An exposed methionine, flanked by acidic side chains, lay at the centre of the binding site on the PB1 domain of rat Next to BRCA1 gene 1 protein. Variants of a 94-residue helical minibinder were ranked against this target, each compared with the best so far, the current lead. Every structure and every verdict on binding came from a prediction of the interface, and none from measurement.

Target sequence: QVTLNVTFKNETQSFLVSDPENTTWADVEAMVKVSFDLNTIQIKYLDEENEEISINSQGEYEEALKMANIKQGNQLQMQVHEG

Starting binder: SEEAERRLKELSIRGVKMILEGIEEGDADAYYAKMMDFHEILRNSFPKAKERNREMLKELFRLLVELYMALKYDRSKIPEIRKRAEALLKKIKQ

Computed backbone of the complex, before any changes:
Amino acid sequence: QVTLNVTFKNETQSFLVSDPENTTWADVEAMVKVSFDLNTIQIKYLDEENEEISINSQGEYEEALKMANIKQGNQLQMQVHEG
Amino acid sequence: SEEAERRLKELSIRGVKMILEGIEEGDADAYYAKMMDFHEILRNSFPKAKERNREMLKELFRLLVELYMALKYDRSKIPEIRKRAEALLKKIKQ
Repeated sequence: QVTLNVTFKNETQSFLVSDPENTTWADVEAMVKVSFDLNTIQIKYLDEENEEISINSQGEYEEALKMANIKQGNQLQMQVHEG
Repeated sequence: SEEAERRLKELSIRGVKMILEGIEEGDADAYYAKMMDFHEILRNSFPKAKERNREMLKELFRLLVELYMALKYDRSKIPEIRKRAEALLKKIKQ
């Protein structure tokens, strides 16, 4: 499982993804959008050096999950930008 | 206004009832369509009333998405979601 720690402006919400290997990026993006009551969003994650890396596809999401598993204890720090 | 507040309350009640119905139906795809339509209705509606009711709406939106994810990926979370939805409905109707 993986914990997504998602921040928009001053608000952070955590989402437990029980089955990350089968959870689609499209569903995660929809979850974030509705949870924060947003329309058009850009989602980035923070790598081990705290650099922001954009997620724009299933493949990029899978790379983020791999990094979280190997280097961050199945935690993923994500930033949401509107527009 | 008092009308905006009333209409937001009615929509919020409909949202929670949609969650409870979604639990009973158990169909993630059907629920997803309803969830997205509901969010579209509330997006950009009643901005001042939404700000005054921010904490209630955060719980509502959280439950909306948690049910979808539970229905599709982890149904063991549904009993807690139902309890929270029932509590929210009672709180809104006060």

Residues below belong to the binder unless assigned to the target.

## Candidate 1: R43->Y

The predicted verdict on R43->Y was a gain. On helix 2, arginine had rested against target N39. Tyrosine covered the target's D37, L38 and N39 and hydrogen-bonded to its E82, suggesting that a ring with a polar tip suited this loop and the nearby strand. The edit was kept.

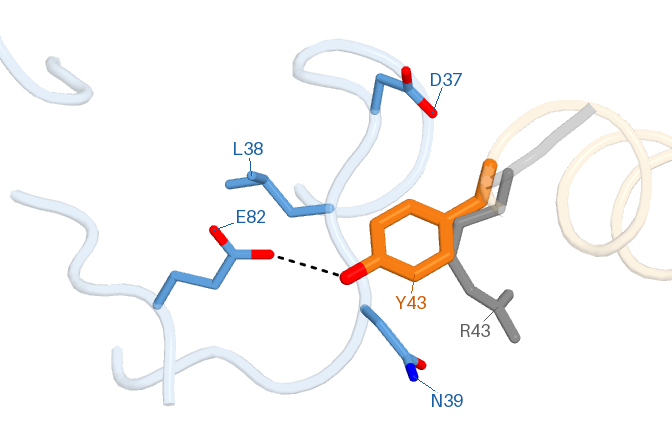
R43->Y beside target D37, L38, N39 and E82, with the old side chain gray, the new one orange and target residues blue. The close-ups each come from a single predicted structure, whose polar contacts are dashed; the description keeps to bonds found in a majority of the models.

## Candidate 2: Y73->F

The Y73->F variant was predicted to be detrimental. This helix 3 tyrosine had hydrogen-bonded to target D27 and the backbone of target T24. Phenylalanine, lacking the hydroxyl, only lay against target N22 and T23. The lost bonds probably explained the decline, and the current lead stood.

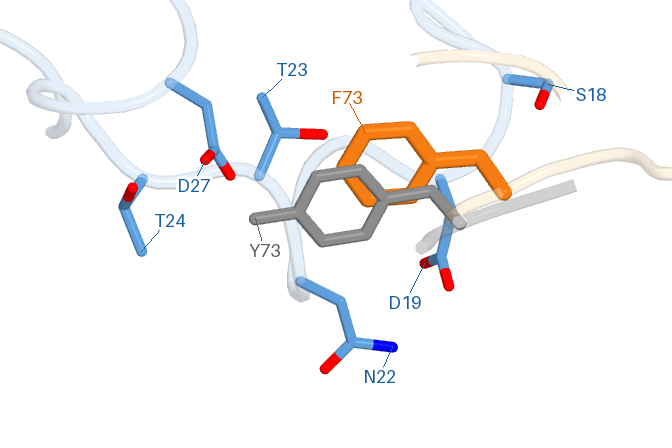
Y73->F near target N22, T23, T24 and D27.

## Candidate 3: V65->A

V65->A amounted to a computed improvement. Both side chains reached from helix 3 to target M31 and V34. With alanine, M35 took over from F61 against target V34 and M69 reached target D27, so the smaller residue may have let the helices settle closer. Alanine was carried forward.

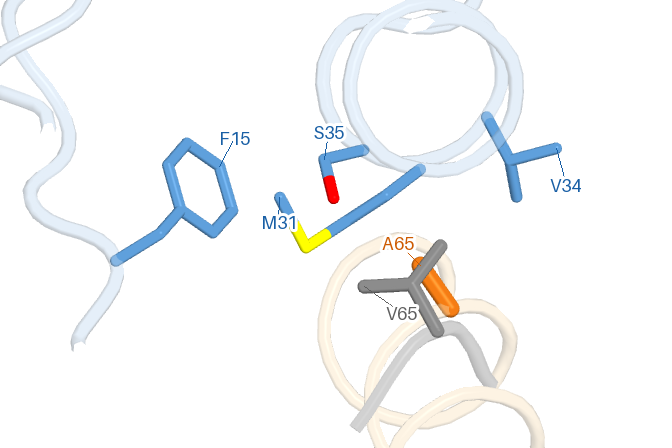
V65->A facing target M31 and V34.

## Candidate 4: H39->N, K58->M, L64->R

For H39->N, K58->M and L64->R together, the modelled verdict was a large loss. On helix 2, N39 traded histidine's hydrogen bond to target D37 for others nearby. On helix 3, M58 gave up the salt bridge to target E11, while R64, still against target V34, formed one with target D37 as K50 lost its own. No single edit could be blamed, and none was kept.

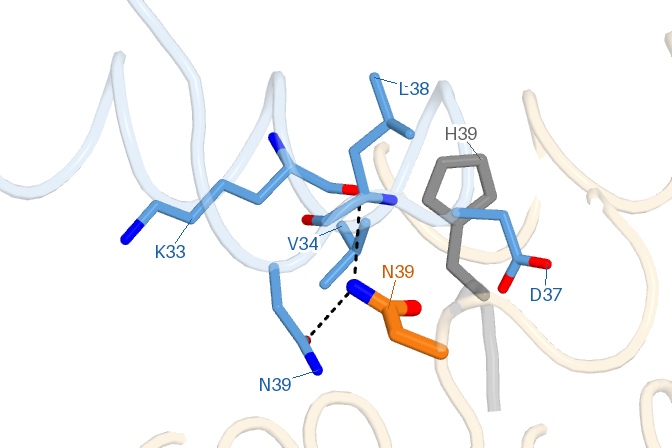
H39->N near target K33, D37, L38 and N39, with the old binder laid onto the new pose.

## Candidate 5: H39->T, Y43->N, A65->H

The variant combining H39->T, Y43->N and A65->H was computed to be strongly detrimental and was dropped. The original residues had covered the target's M31, V34 and D37 to N39 loop. The variant could not be placed reliably, leaving no new contacts to interpret.

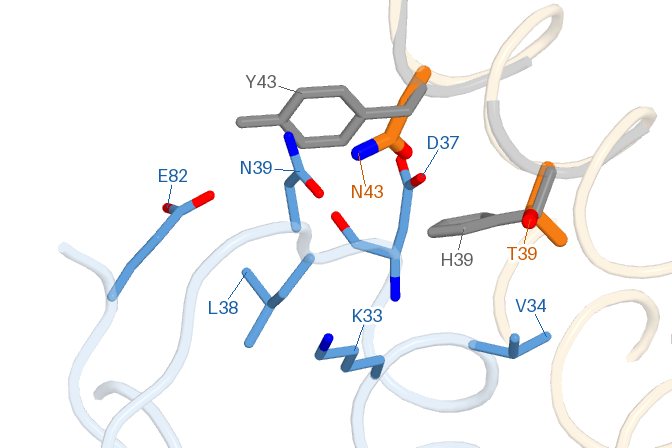
Y43->N and H39->T near target V34, D37 and E82, with the variant laid onto the earlier pose.

## Candidate 6: R62->S

R62->S represented a predicted setback. From helix 3, arginine had hydrogen-bonded to the target's Q13 and S14 backbone and lain against its F15. Serine retained only the bond to target Q13, apparently being too short to span the strand. Arginine stayed.

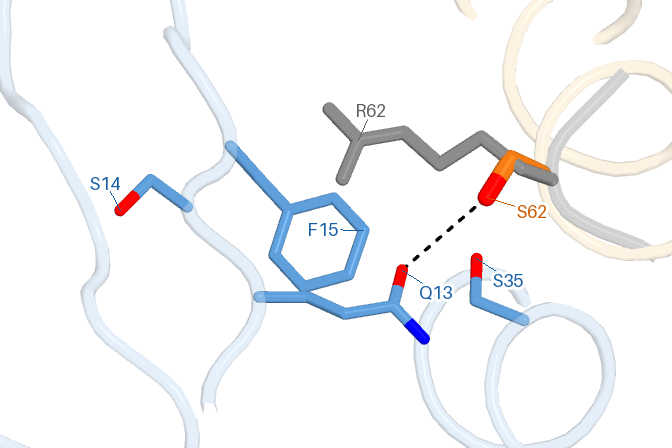
R62->S beside target Q13, S14 and F15.

## Candidate 7: F61->V, Y68->F, R75->P

The computed verdict on F61->V, Y68->F and R75->P was a gain. On helix 3, V61 still touched target S35 but no longer target D37, and F68 stayed against target D27 without tyrosine's hydrogen bond. Position 75, on helix 4, made no lasting target contact before or after, although neighbouring D74 gained packing against target S18. These contacts did not explain the gain or single out an edit. All three entered the current lead.

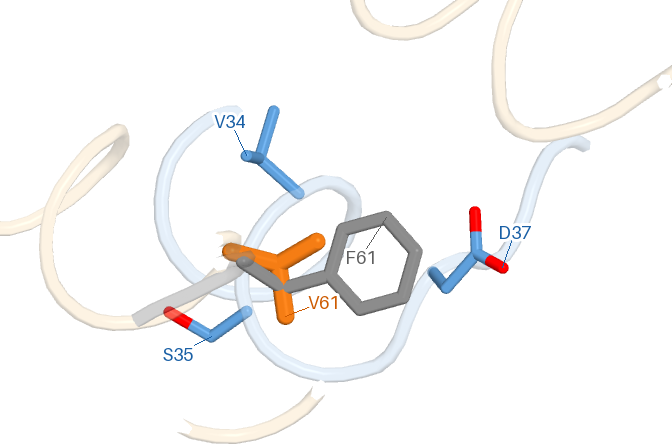
F61->V near target V34, S35 and D37.

## Candidate 8: R62->S

Repeated on the new lead, R62->S was predicted to be strongly detrimental. Arginine's hold on the target strand from Q13 to F15 gave way to glancing contact with target Q13 and S35, and D74 lost its packing against target S18. Serine now made no hydrogen bond, perhaps explaining the heavier penalty, and was again discarded.

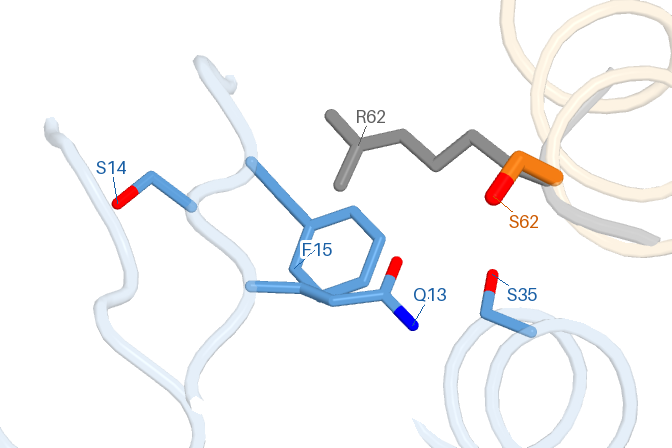
R62->S among target Q13, S14, F15 and S35.

## Candidate 9: Y43->K

Y43->K came out as a modelled setback. Lysine touched and hydrogen-bonded to target N39 but surrendered tyrosine's contacts with target D37, L38 and E82. As with the original arginine, a flexible cation seemed a poor substitute for the broad ring, and tyrosine remained.

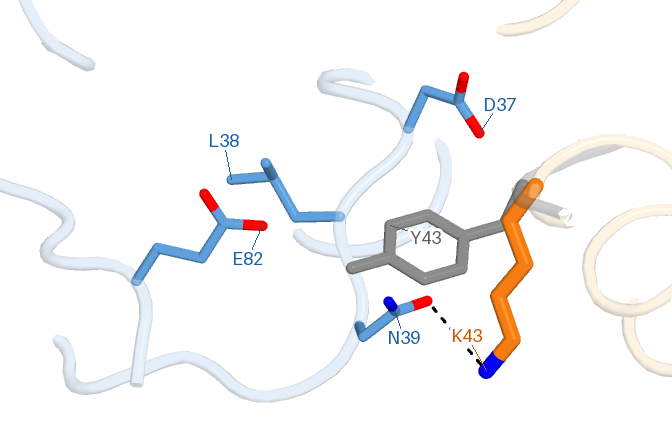
Y43->K beside target D37, L38, N39 and E82.

## Candidate 10: M69->I

For M69->I, the predicted verdict was a large loss. Both residues met target D27 and M31 from helix 3, so the contacts alone offered no explanation. Branched isoleucine may have fitted less well than flexible methionine, which was retained.

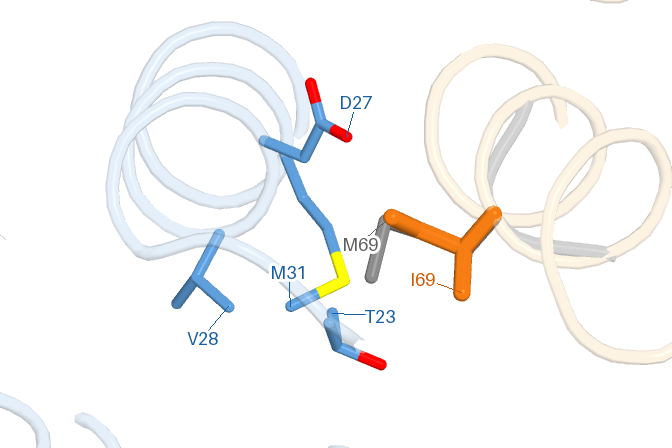
M69->I facing target D27 and M31.

## Candidate 11: Y73->R

The Y73->R variant was modelled as strongly detrimental. Tyrosine's contacts with target T23, T24 and D27 were replaced by packing against target N22 alone. The binder also shifted, and Y43, R62 and A65 each lost a contact, suggesting that tyrosine had helped position the whole interface. The edit was rejected.

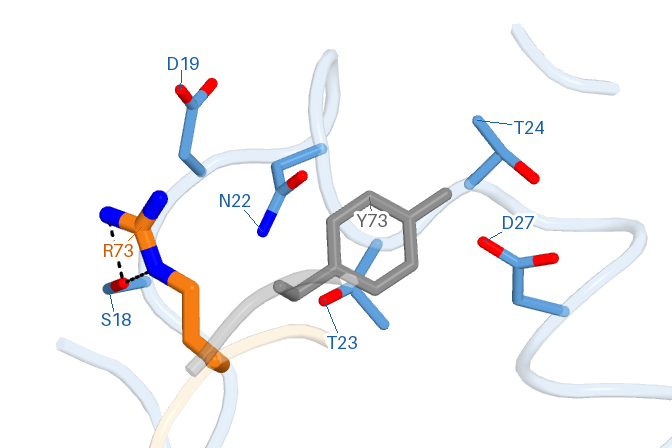
Y73->R near target N22, T23, T24 and D27.

## Candidate 12: M69->R

M69->R amounted to a major predicted setback and was not kept. Methionine had rested on target D27 and M31, whereas arginine yielded no dependable model of the complex. A bulky, charged group was plausibly hard to accommodate against target M31, despite the nearby acid.

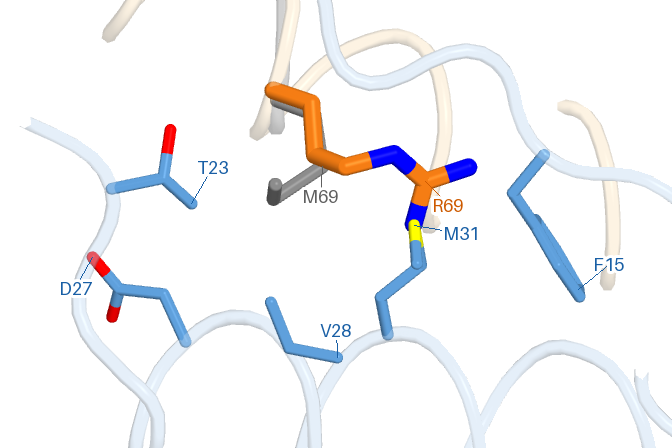
M69->R near target D27 and M31, with the variant laid onto the earlier pose.

## Candidate 13: A65->V

The computed verdict on the reversal A65->V was a large loss. Valine still met target M31 and V34, but M69 left target D27 and Y43 lost its bond to target E82. This supported the inference that extra bulk here hindered contacts elsewhere. Alanine stayed.

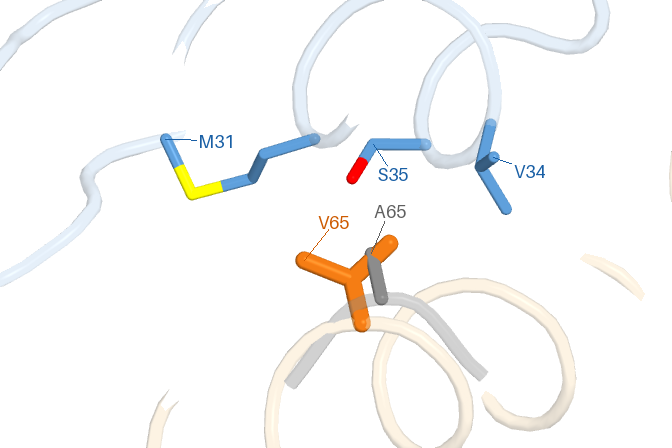
A65->V facing target M31, V34 and S35.

## Candidate 14: F68->P

The F68->P variant was predicted to be detrimental. The ring's contact with target D27 disappeared, as did that of L64 with target V34. Proline lacks the backbone hydrogen that a helix needs for bonding and may also have distorted helix 3. The current lead was unchanged.

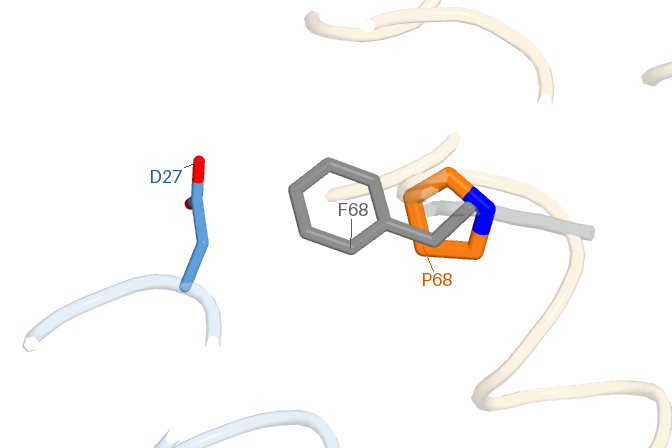
F68->P beside target D27.

## Candidate 15: M36->A, Y73->Q, K77->N

Together, M36->A, Y73->Q and K77->N represented a major computed setback. On helix 2, A36 lost methionine's marginal contacts, and on helix 4, N77 lost the bond to the target L16 backbone. Q73 bonded to target L16, S18 and T23 in place of target T24 and D27, while Y43 and R62 lost their hydrogen bonds. The new bonds apparently did not compensate, though the edits' effects could not be separated. None was kept.

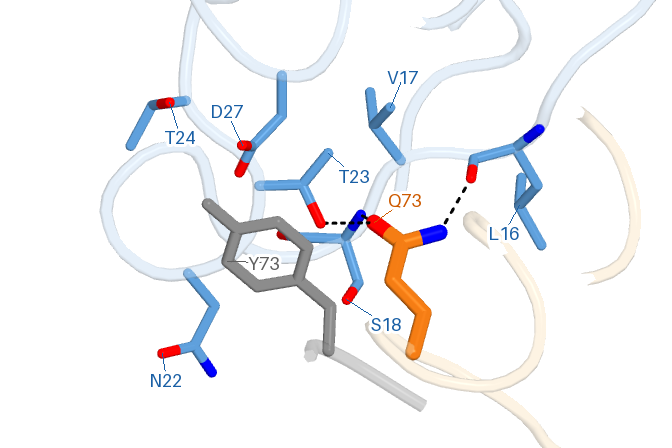
Y73->Q among target L16, S18, T23, T24 and D27.

## Candidate 16: V61->I, R62->H, K77->W

The modelled verdict on V61->I, R62->H and K77->W was a large loss. I61 extended from target S35 to target F36 and D37. H62 kept a bond to target Q13 but lost target S14 and F15, and W77 leaned on target L16 instead of bonding to its backbone. Added packing seemingly could not replace bonds to the target's backbone, and the set was discarded.

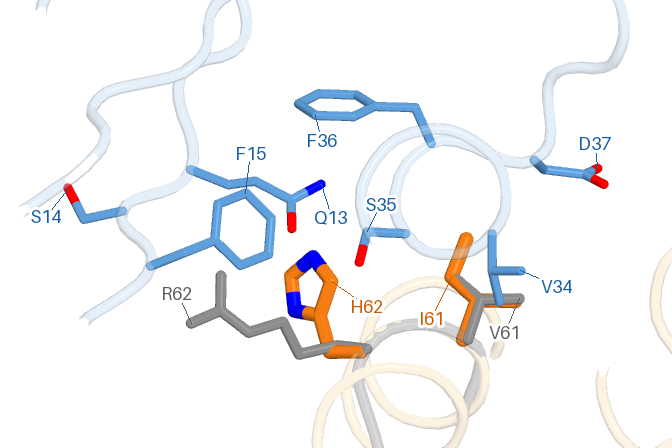
R62->H and V61->I near target Q13, F15, S35 and D37.

## Candidate 17: R62->H

Alone, R62->H was predicted to be detrimental and was not adopted. Histidine preserved the contacts with target Q13 and F15 but not the bond to the target S14 backbone. Serine had also missed that bond, which suggested that arginine's reach mattered.

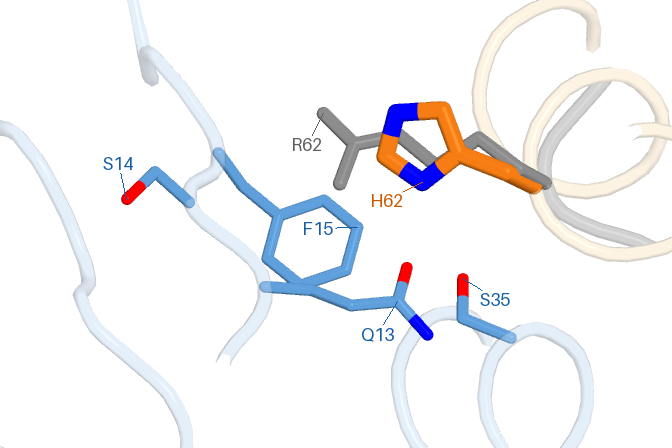
R62->H beside target Q13, S14 and F15.

## What the predictions favored

The best design was candidate 7, which carried R43->Y, F61->V, V65->A, Y68->F and R75->P. It ranked far above the start, with a confidently predicted interface.

Final binder: SEEAERRLKELSIRGVKMILEGIEEGDADAYYAKMMDFHEILYNSFPKAKERNREMLKELVRLLAELFMALKYDPSKIPEIRKRAEALLKKIKQ

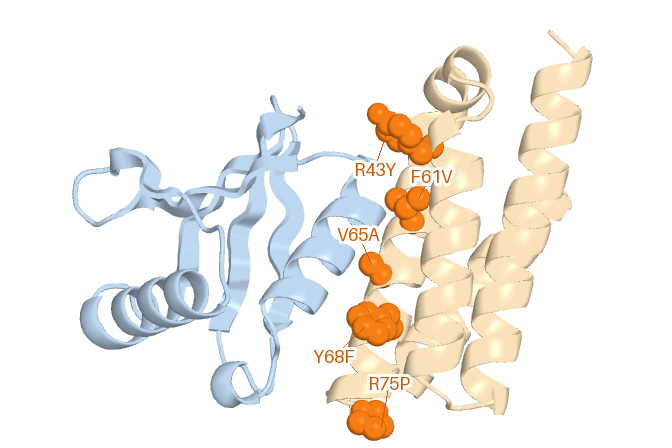
The final complex, with the target pale blue, the binder pale orange and side chains that differ from the start as orange spheres.

Helix 3 carried most of the interface. At its centre, the predictions favored a small alanine at 65 against target M31 and V34, and a flexible methionine at 69 against target D27 and M31. Around these they favored a long arginine at 62 reaching the target's strand backbone, a tyrosine at 73 bonding to target T24 and D27, and a tyrosine at 43 spanning the loop to target E82. Salt bridges to target E11, D27 and D37 lined the rim, though none was tested alone. The predictions disfavored added bulk at 65, branching or charge at 69, shorter residues at 62, cations at 43, proline at 68 and loss of the phenolic hydroxyl at 73.